# Nanobody substitutions against an HTH arsR-type protein

The target is an HTH arsR-type domain-containing protein from unclassified Bacteroidota.

Target sequence: MKIVFELTGVNKFQNGGLNGELNGELNKGQQKVFKEIILKPGINASLISKKLNIPFSTVDKHIRVLLKLSIIERRGSKKTGGYYAI

Starting nanobody, numbered sequentially along the chain: QVQLQESGGGLVQPGGSLRLSCAASGSISSNDFVGWYRQAPGKQREPVAISNLRSGPTYAEPVKGRFTISRDNAQNKVYLQMNSLKPEDTAVYYCWLFNVRIRQDSWGQGTQVTVSS

Folding the sequences together gives this model.
Amino acid sequence: MKIVFELTGVNKFQNGGLNGELNGELNKGQQKVFKEIILKPGINASLISKKLNIPFSTVDKHIRVLLKLSIIERRGSKKTGGYYAI
Amino acid sequence: QVQLQESGGGLVQPGGSLRLSCAASGSISSNDFVGWYRQAPGKQREPVAISNLRSGPTYAEPVKGRFTISRDNAQNKVYLQMNSLKPEDTAVYYCWLFNVRIRQDSWGQGTQVTVSS
Repeated sequence: MKIVFELTGVNKFQNGGLNGELNGELNKGQQKVFKEIILKPGINASLISKKLNIPFSTVDKHIRVLLKLSIIERRGSKKTGGYYAI
Repeated sequence: QVQLQESGGGLVQPGGSLRLSCAASGSISSNDFVGWYRQAPGKQREPVAISNLRSGPTYAEPVKGRFTISRDNAQNKVYLQMNSLKPEDTAVYYCWLFNVRIRQDSWGQGTQVTVSS
């Protein structure tokens, strides 16, 4: 059984695509965000944005891709939550 | 499965330098992450330096400016140049590779670095 997903904000060539949509290829910005999460478990998007000098909305989009690929997860409360590499 | 084997650890005085090497059994793709973790006695394993070919290196705060990660793709090797070593750098250092596509880690066996007078 095939499941077709539309990935908003991930990659416009991959948005709504089939079979190749989730191949695990990260762009440069996604790679930078992932490294920050590896290096500081629990880091939030705001601090990543400041460290990388990348707009918050862009960091948020990258985090959504990393979550969809199941290589990071969010843990903790609304106030103190952050991201962890799985 | 890529296999990783570290070398270059040893005993060094504070302020000294060491260069760790990690040999990989296969090629490392531009989408993969490579890096070094360390584990001091009684402590959790922690990341030290992470690199990706396209996005470059990122370092943990305690080692910034002192440690440099690099790679030689022709030889399938990853290096950690450690300068200005301090006693708190004493740990077993592990080479690490993460294949994003299949979400799989590979770890070396570790090499001991001891910084002591």

Nothing here is measured; all structures and effects are predictions.

## Trial 1: F33Y+R54E

The binder's Phe33 (CDR1) rests against target Leu26, Gln31, Phe34 and Lys35. Its Arg54 (CDR2) forms a salt bridge with target Glu25 and hydrogen-bonds to the Leu26 backbone. Relative to the starting design, F33Y+R54E is likely detrimental to binding.

Tyr33 loses Leu26, Glu54 turns to target Lys28 and Gln31, and binder Asn31 lets go of the Gly24–Leu26 loop. Weaker anchoring to that loop may be the cost.

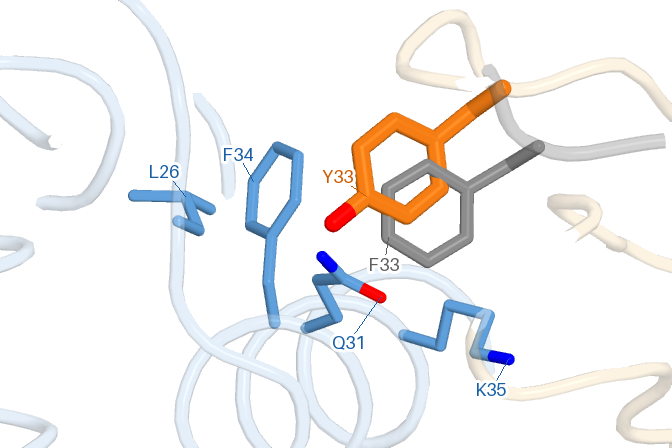
F33Y beside target Leu26, Gln31, Phe34 and Lys35, with the old side chain gray, the new one orange and the target blue. Throughout, dashed lines are the polar contacts of just the one model drawn; a bond that most other predictions lack is treated as absent in the text.

## Trial 2: F33Y+T58V

F33Y now accompanies a substitution at CDR2's Thr58, which hydrogen-bonds to target Lys35 and touches Leu39. The variant's affinity is estimated to be far lower than the starting design's.

No reliable binding mode emerges, so contacts cannot show which substitution is responsible.

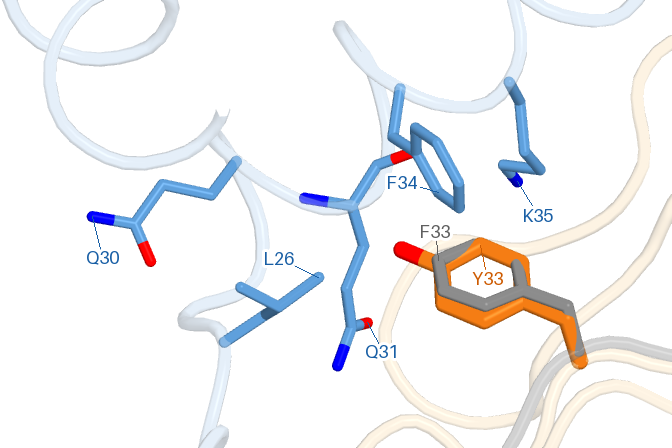
F33Y, overlaid on the earlier pose, near target Leu26, Gln31, Phe34 and Lys35.

## Trial 3: R54E+G56P

R54E again removes the salt bridge to target Glu25, while G56P replaces a CDR2 glycine whose backbone hydrogen-bonds to target Lys35. With both engineered in, the target is expected to find the binder an essentially unchanged partner.

Pro56 keeps that backbone bond, and Glu54 meets target Lys28 and Gln31. Gains and losses may cancel, and the starting design stays.

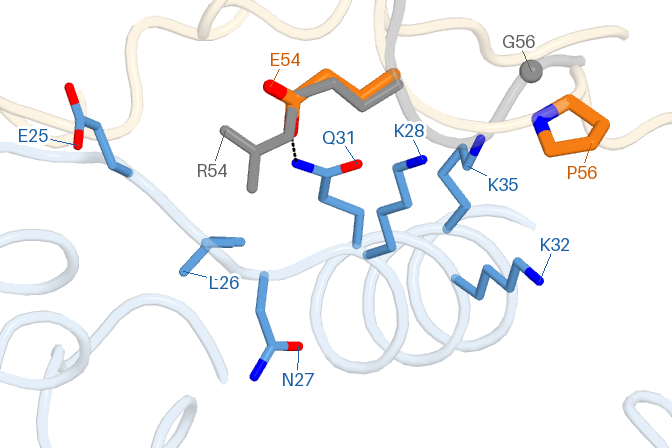
R54E+G56P with target Glu25, Lys28, Gln31 and Lys35.

## Trial 4: R54E+N99D

Here R54E joins a substitution at CDR3's Asn99, which has no lasting target contact. Taken together, they appear to favor binding in the prediction, and both are carried forward.

Glu54 hydrogen-bonds to target Gln31, while Asp99 stays out of contact. Added negative charge may suit this lysine-rich target, but neither substitution can be credited alone.

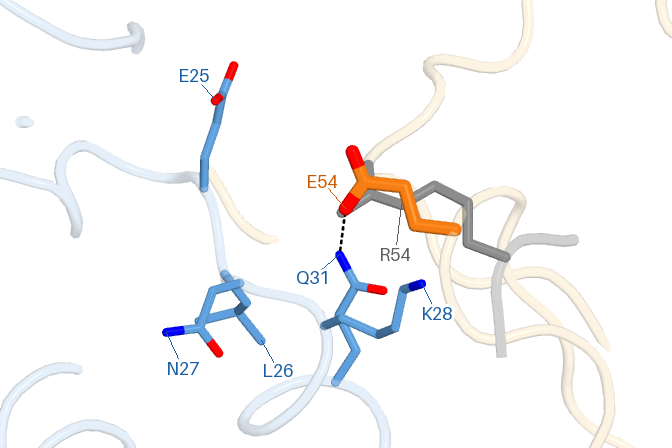
R54E among target Glu25, Leu26, Lys28 and Gln31.

## Trial 5: R103W

CDR3's Arg103 hydrogen-bonds to the backbone of target Leu69 and lies against Ile71. Relative to the best design so far, R103W is likely very detrimental to binding.

The complex cannot be modelled with confidence. Perhaps a rigid indole cannot match arginine's flexible reach toward the backbone.

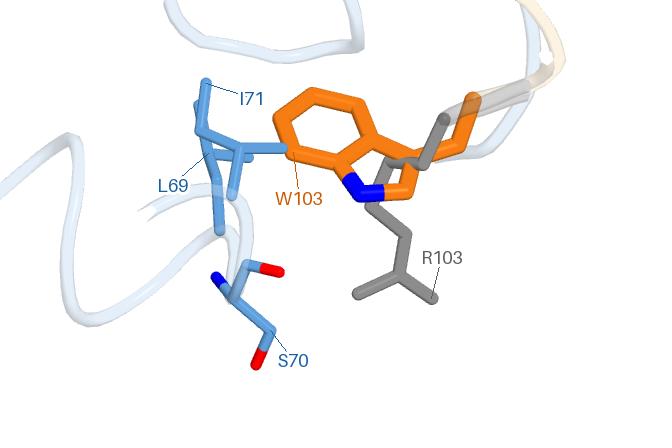
R103W, overlaid on the earlier pose, near target Leu69, Ser70 and Ile71.

## Trial 6: S51E+G56L

In CDR2, Ser51 only grazes target Lys35, and Gly56 binds it through the backbone. The variant's affinity is estimated to be much lower than that of the best design so far.

Glu51 forms no salt bridge. Leu56 keeps the backbone bond, but binder Ser55 loses its hydrogen bonds to target Gln31, suggesting that the loop shifts.

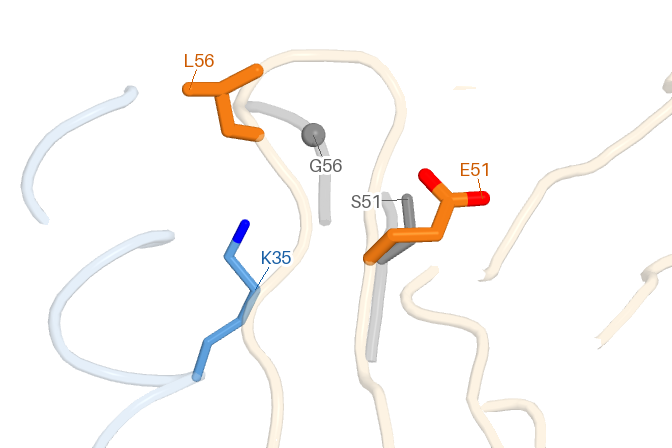
S51E+G56L beside target Lys35, with the old binder overlaid on the new pose.

## Trial 7: V100Y

CDR3's Val100 touches target Gly24 and Leu26. If V100Y is engineered in, the target is predicted to find the binder a tighter partner, so this becomes the best design so far.

Tyr100 spans target Glu25, Leu26 and Ile71 and hydrogen-bonds to the Leu26 backbone. The ring probably covers more nonpolar surface, while its hydroxyl offers a bond that valine's side chain cannot make.

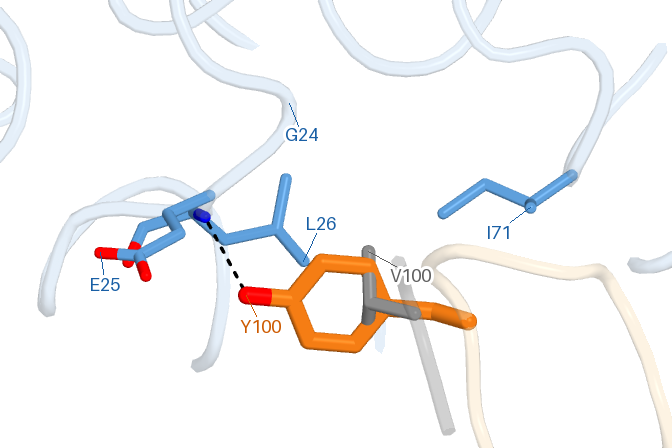
V100Y with target Gly24, Glu25, Leu26 and Ile71.

## Trial 8: G56Y+Y100E

These substitutions replace Gly56, beside target Lys35, and the new tyrosine against target Glu25, Leu26 and Ile71. Together they appear to disfavor binding strongly in the prediction.

No dependable pose is found. Glu100 would bring negative charge near target Glu25, and Tyr56 could crowd CDR2; either might contribute.

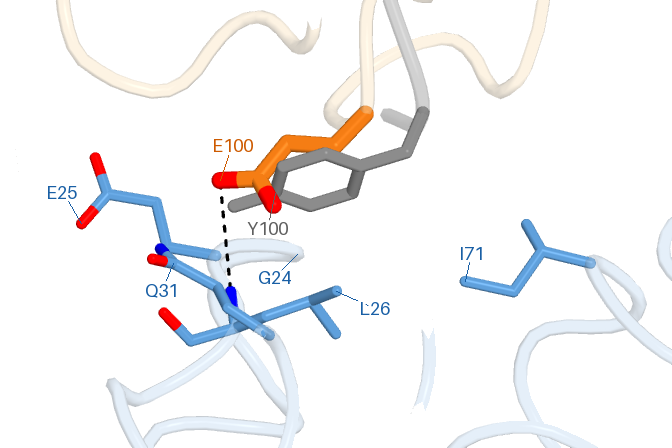
Y100E near target Gly24, Glu25, Leu26 and Ile71.

## Trial 9: F33Y

This time the only substitution is at Phe33, still against target Leu26, Gln31, Phe34 and Lys35. Relative to the best design so far, F33Y is likely detrimental to binding.

Tyr33 retains only Phe34 and Lys35. The site seems to have little room for an extra hydroxyl, which may also help explain trials 1 and 2.

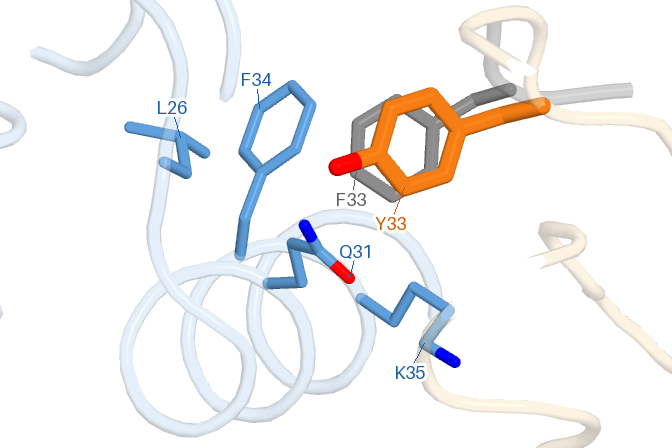
F33Y with target Leu26, Gln31, Phe34 and Lys35.

## Trial 10: F98W+Y100V

CDR3's Phe98 contacts target Phe34 and Ile71, and Tyr100 is bonded to the target's Leu26 backbone. The variant's affinity is estimated to be far below that of the best design so far.

Trp98 keeps both partners, but Val100 reaches only target Gly24, and binder Asn52 loses its hydrogen bonds to target Gln31 and Lys35. Undoing V100Y probably explains part of the drop; the larger ring may also displace the binder.

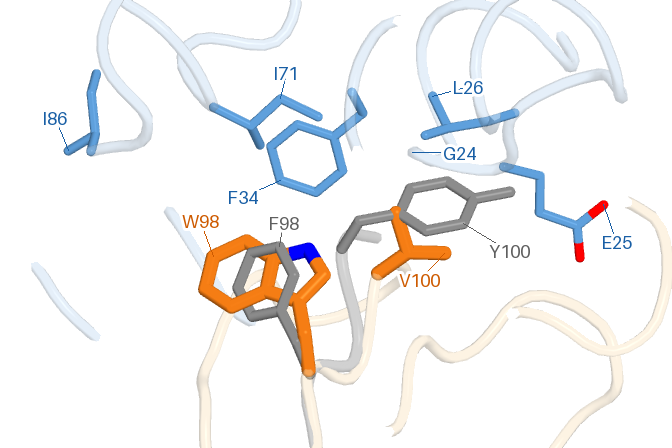
F98W+Y100V near target Gly24, Leu26, Phe34 and Ile71, with the old binder overlaid on the new pose.

## Trial 11: I50L+F98Y

CDR2's Ile50 sits against target Lys35, Ile38 and Leu39, and Phe98 against Phe34 and Ile71. With both substitutions, the target is expected to find the binder a looser partner.

Leu50 preserves its contacts, while Tyr98 loses Ile71. A hydroxyl may fit this nonpolar patch poorly, though leucine's different branching could matter too.

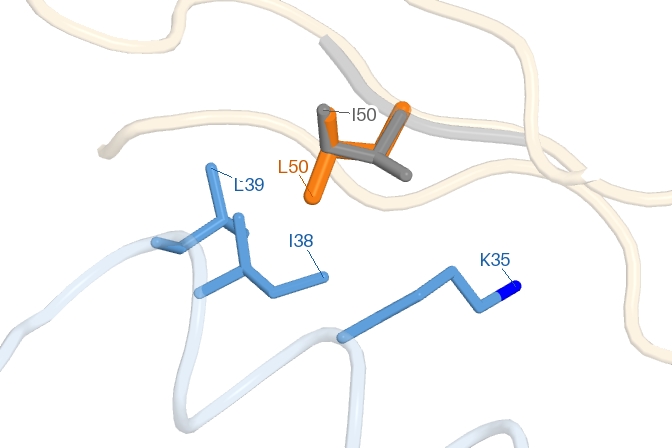
I50L near target Lys35, Ile38 and Leu39, with the old binder overlaid on the new pose.

## Trial 12: G56R+Y100R

Arginines replace Gly56, at target Lys35, and Tyr100, at target Glu25, Leu26 and Ile71. As a pair, they appear to disfavor binding heavily in the model.

The binder's placement becomes uncertain. Repulsion between Arg56 and target Lys35 is plausible, as is a penalty for losing the tyrosine ring.

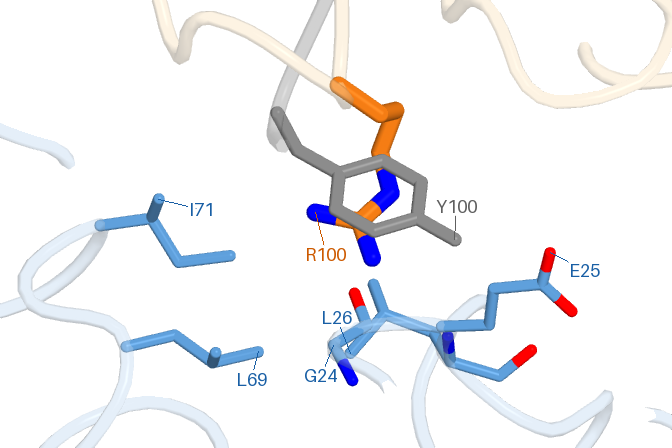
Y100R, overlaid on the earlier pose, near target Glu25, Leu26 and Ile71.

## Trial 13: F33E

Phe33's ring lies among target Leu26, Gln31, Phe34 and Lys35. Relative to the best design so far, F33E is likely to harm binding severely.

No convincing complex results. Even with Lys35 nearby, a carboxylate is presumably a poor replacement for a ring beside Leu26 and Phe34.

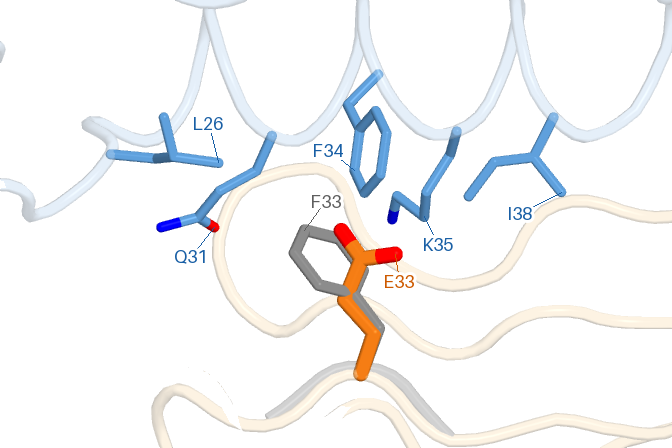
F33E, overlaid on the earlier pose, near target Leu26, Gln31, Phe34 and Lys35.

## Trial 14: N31S+G56S

CDR1's Asn31 now only brushes target Glu25, and Gly56 has its backbone bond to target Lys35. The variant's affinity is estimated to be much lower than that of the best design so far.

Ser31 makes no stable contact. Ser56 keeps its bond, but binder Ser55 loses its own backbone bond to Lys35. These small changes do not readily explain so large a drop.

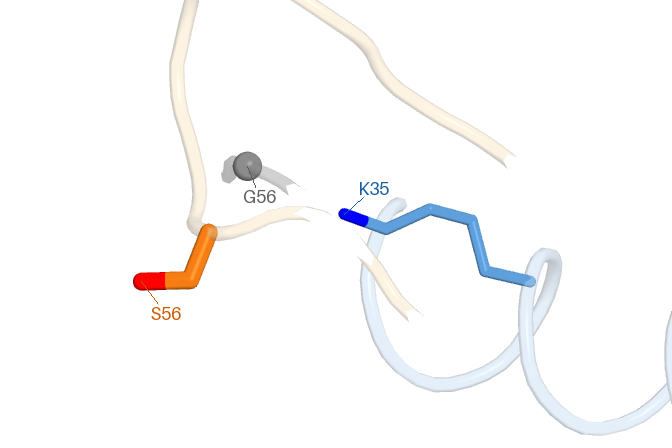
G56S beside target Lys35.

## Trial 15: S55D+Y100V

CDR2's Ser55 hydrogen-bonds to target Gln31 and Lys35 and touches Lys32, while Tyr100 holds the target's Leu26 backbone. With S55D+Y100V engineered in, the target is predicted to find the binder a looser partner.

Asp55 forms salt bridges with Lys32 and Lys35 but loses Gln31, and Val100 gives up the backbone bond. Losing tyrosine could account for the decline, leaving aspartate's effect unclear.

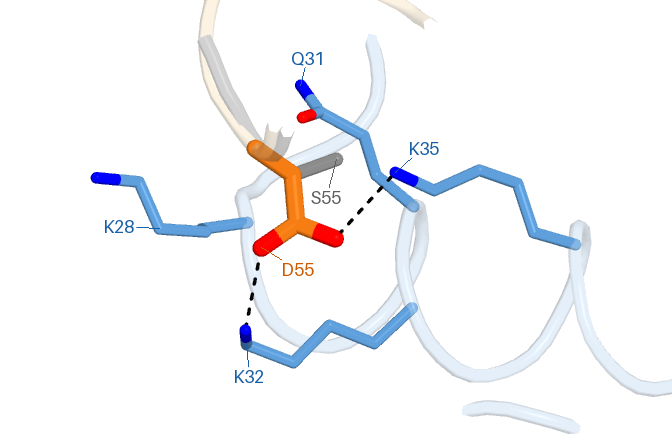
S55D near target Lys28, Gln31, Lys32 and Lys35, with the old binder overlaid on the new pose.

## Trial 16: I50F+S55A

Ile50 touches target Lys35, Ile38 and Leu39, and Ser55 bonds to Gln31 and Lys35. Taken together, the substitutions appear to disfavor binding sharply in the prediction.

Phe50 keeps the same neighbors. Ala55 retains a backbone bond to Gln31 but loses the side-chain bonds and all contact with Lys35. The missing hydroxyl, the bulkier ring, or both may be responsible.

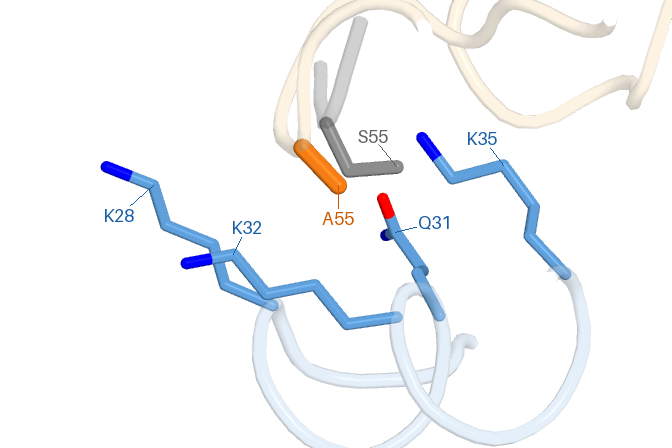
S55A with target Lys28, Gln31, Lys32 and Lys35.

## Trial 17: S55T

Ser55 bonds to target Gln31 and Lys35 through both side chain and backbone. Relative to the best design so far, S55T is likely neutral for binding, and it is not kept.

Thr55 adds contact with target Lys28 and still bonds to Lys35, but its other hydrogen bonds disappear. The extra packing may offset that loss.

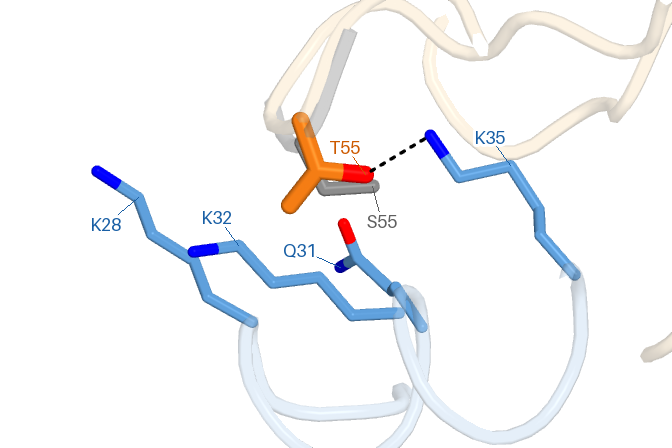
S55T with target Lys28, Gln31, Lys32 and Lys35.

## Trial 18: S55T+T58V

The same substitution of Ser55 is paired with one at Thr58, which now touches target Lys35 and Leu39 without a hydrogen bond. The variant's affinity is estimated to be higher than that of the best design so far, and both are kept.

Val58 has the same neighbors, while Thr55 reaches target Lys28 and bonds to both Gln31 and Lys35. Since S55T alone is predicted to be neutral, T58V appears to supply the gain, at least alongside Thr55. A methyl may suit Leu39 better than an unused hydroxyl. In trial 2, T58V instead comes with F33Y and removes an existing hydrogen bond.

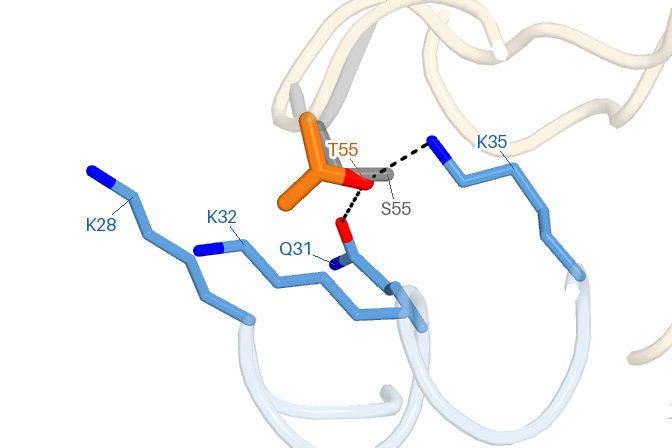
S55T near target Lys28, Gln31, Lys32 and Lys35, with the old binder overlaid on the new pose.

## What this target wants from a binder

The best design overall carries R54E+S55T+T58V+N99D+V100Y. It is predicted to bind far better than the starting nanobody, with a confidently modelled interface.

Final sequence: QVQLQESGGGLVQPGGSLRLSCAASGSISSNDFVGWYRQAPGKQREPVAISNLETGPVYAEPVKGRFTISRDNAQNKVYLQMNSLKPEDTAVYYCWLFDYRIRQDSWGQGTQVTVSS

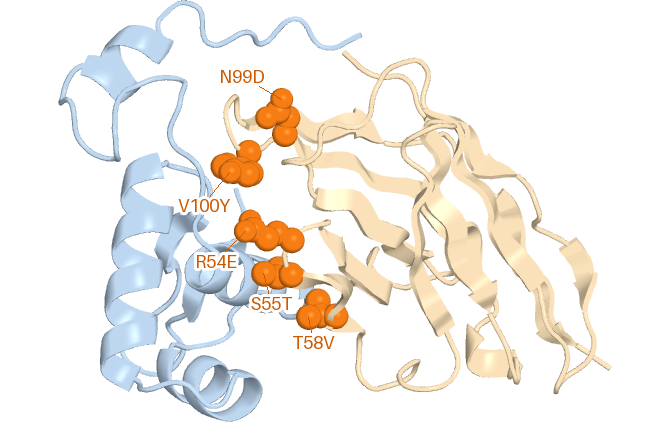
The final complex, with the target pale blue, the binder pale orange and side chains that differ from the start as orange spheres.

The predictions favor aromatic side chains over the target's nonpolar surface: Phe33 at Leu26 and Phe34, Phe98 at Phe34, and Tyr100 between Leu26 and Ile71, where it also bonds to the Leu26 backbone. Modest aliphatic residues suit the neighboring helix face, with binder Ile50 at target Ile38 and Val58 at Leu39.

Around target Gln31 and Lys35, they favor hydrogen bonding from binder Asn52, Glu54, a small hydroxyl-bearing residue at 55 and the Gly56 backbone. CDR3's arginines hold the edges, with Arg101 pairing with target Glu25 and Arg103 bonding to the Leu69 backbone.

The clearest things to avoid in the binder are tyrosine or glutamate at 33, tryptophan at 103, and giving up Tyr100. Replacing Ile50, Phe98 or Gly56 also looks risky, though the evidence comes only from paired substitutions, and the Pro56 variant is predicted to hold level.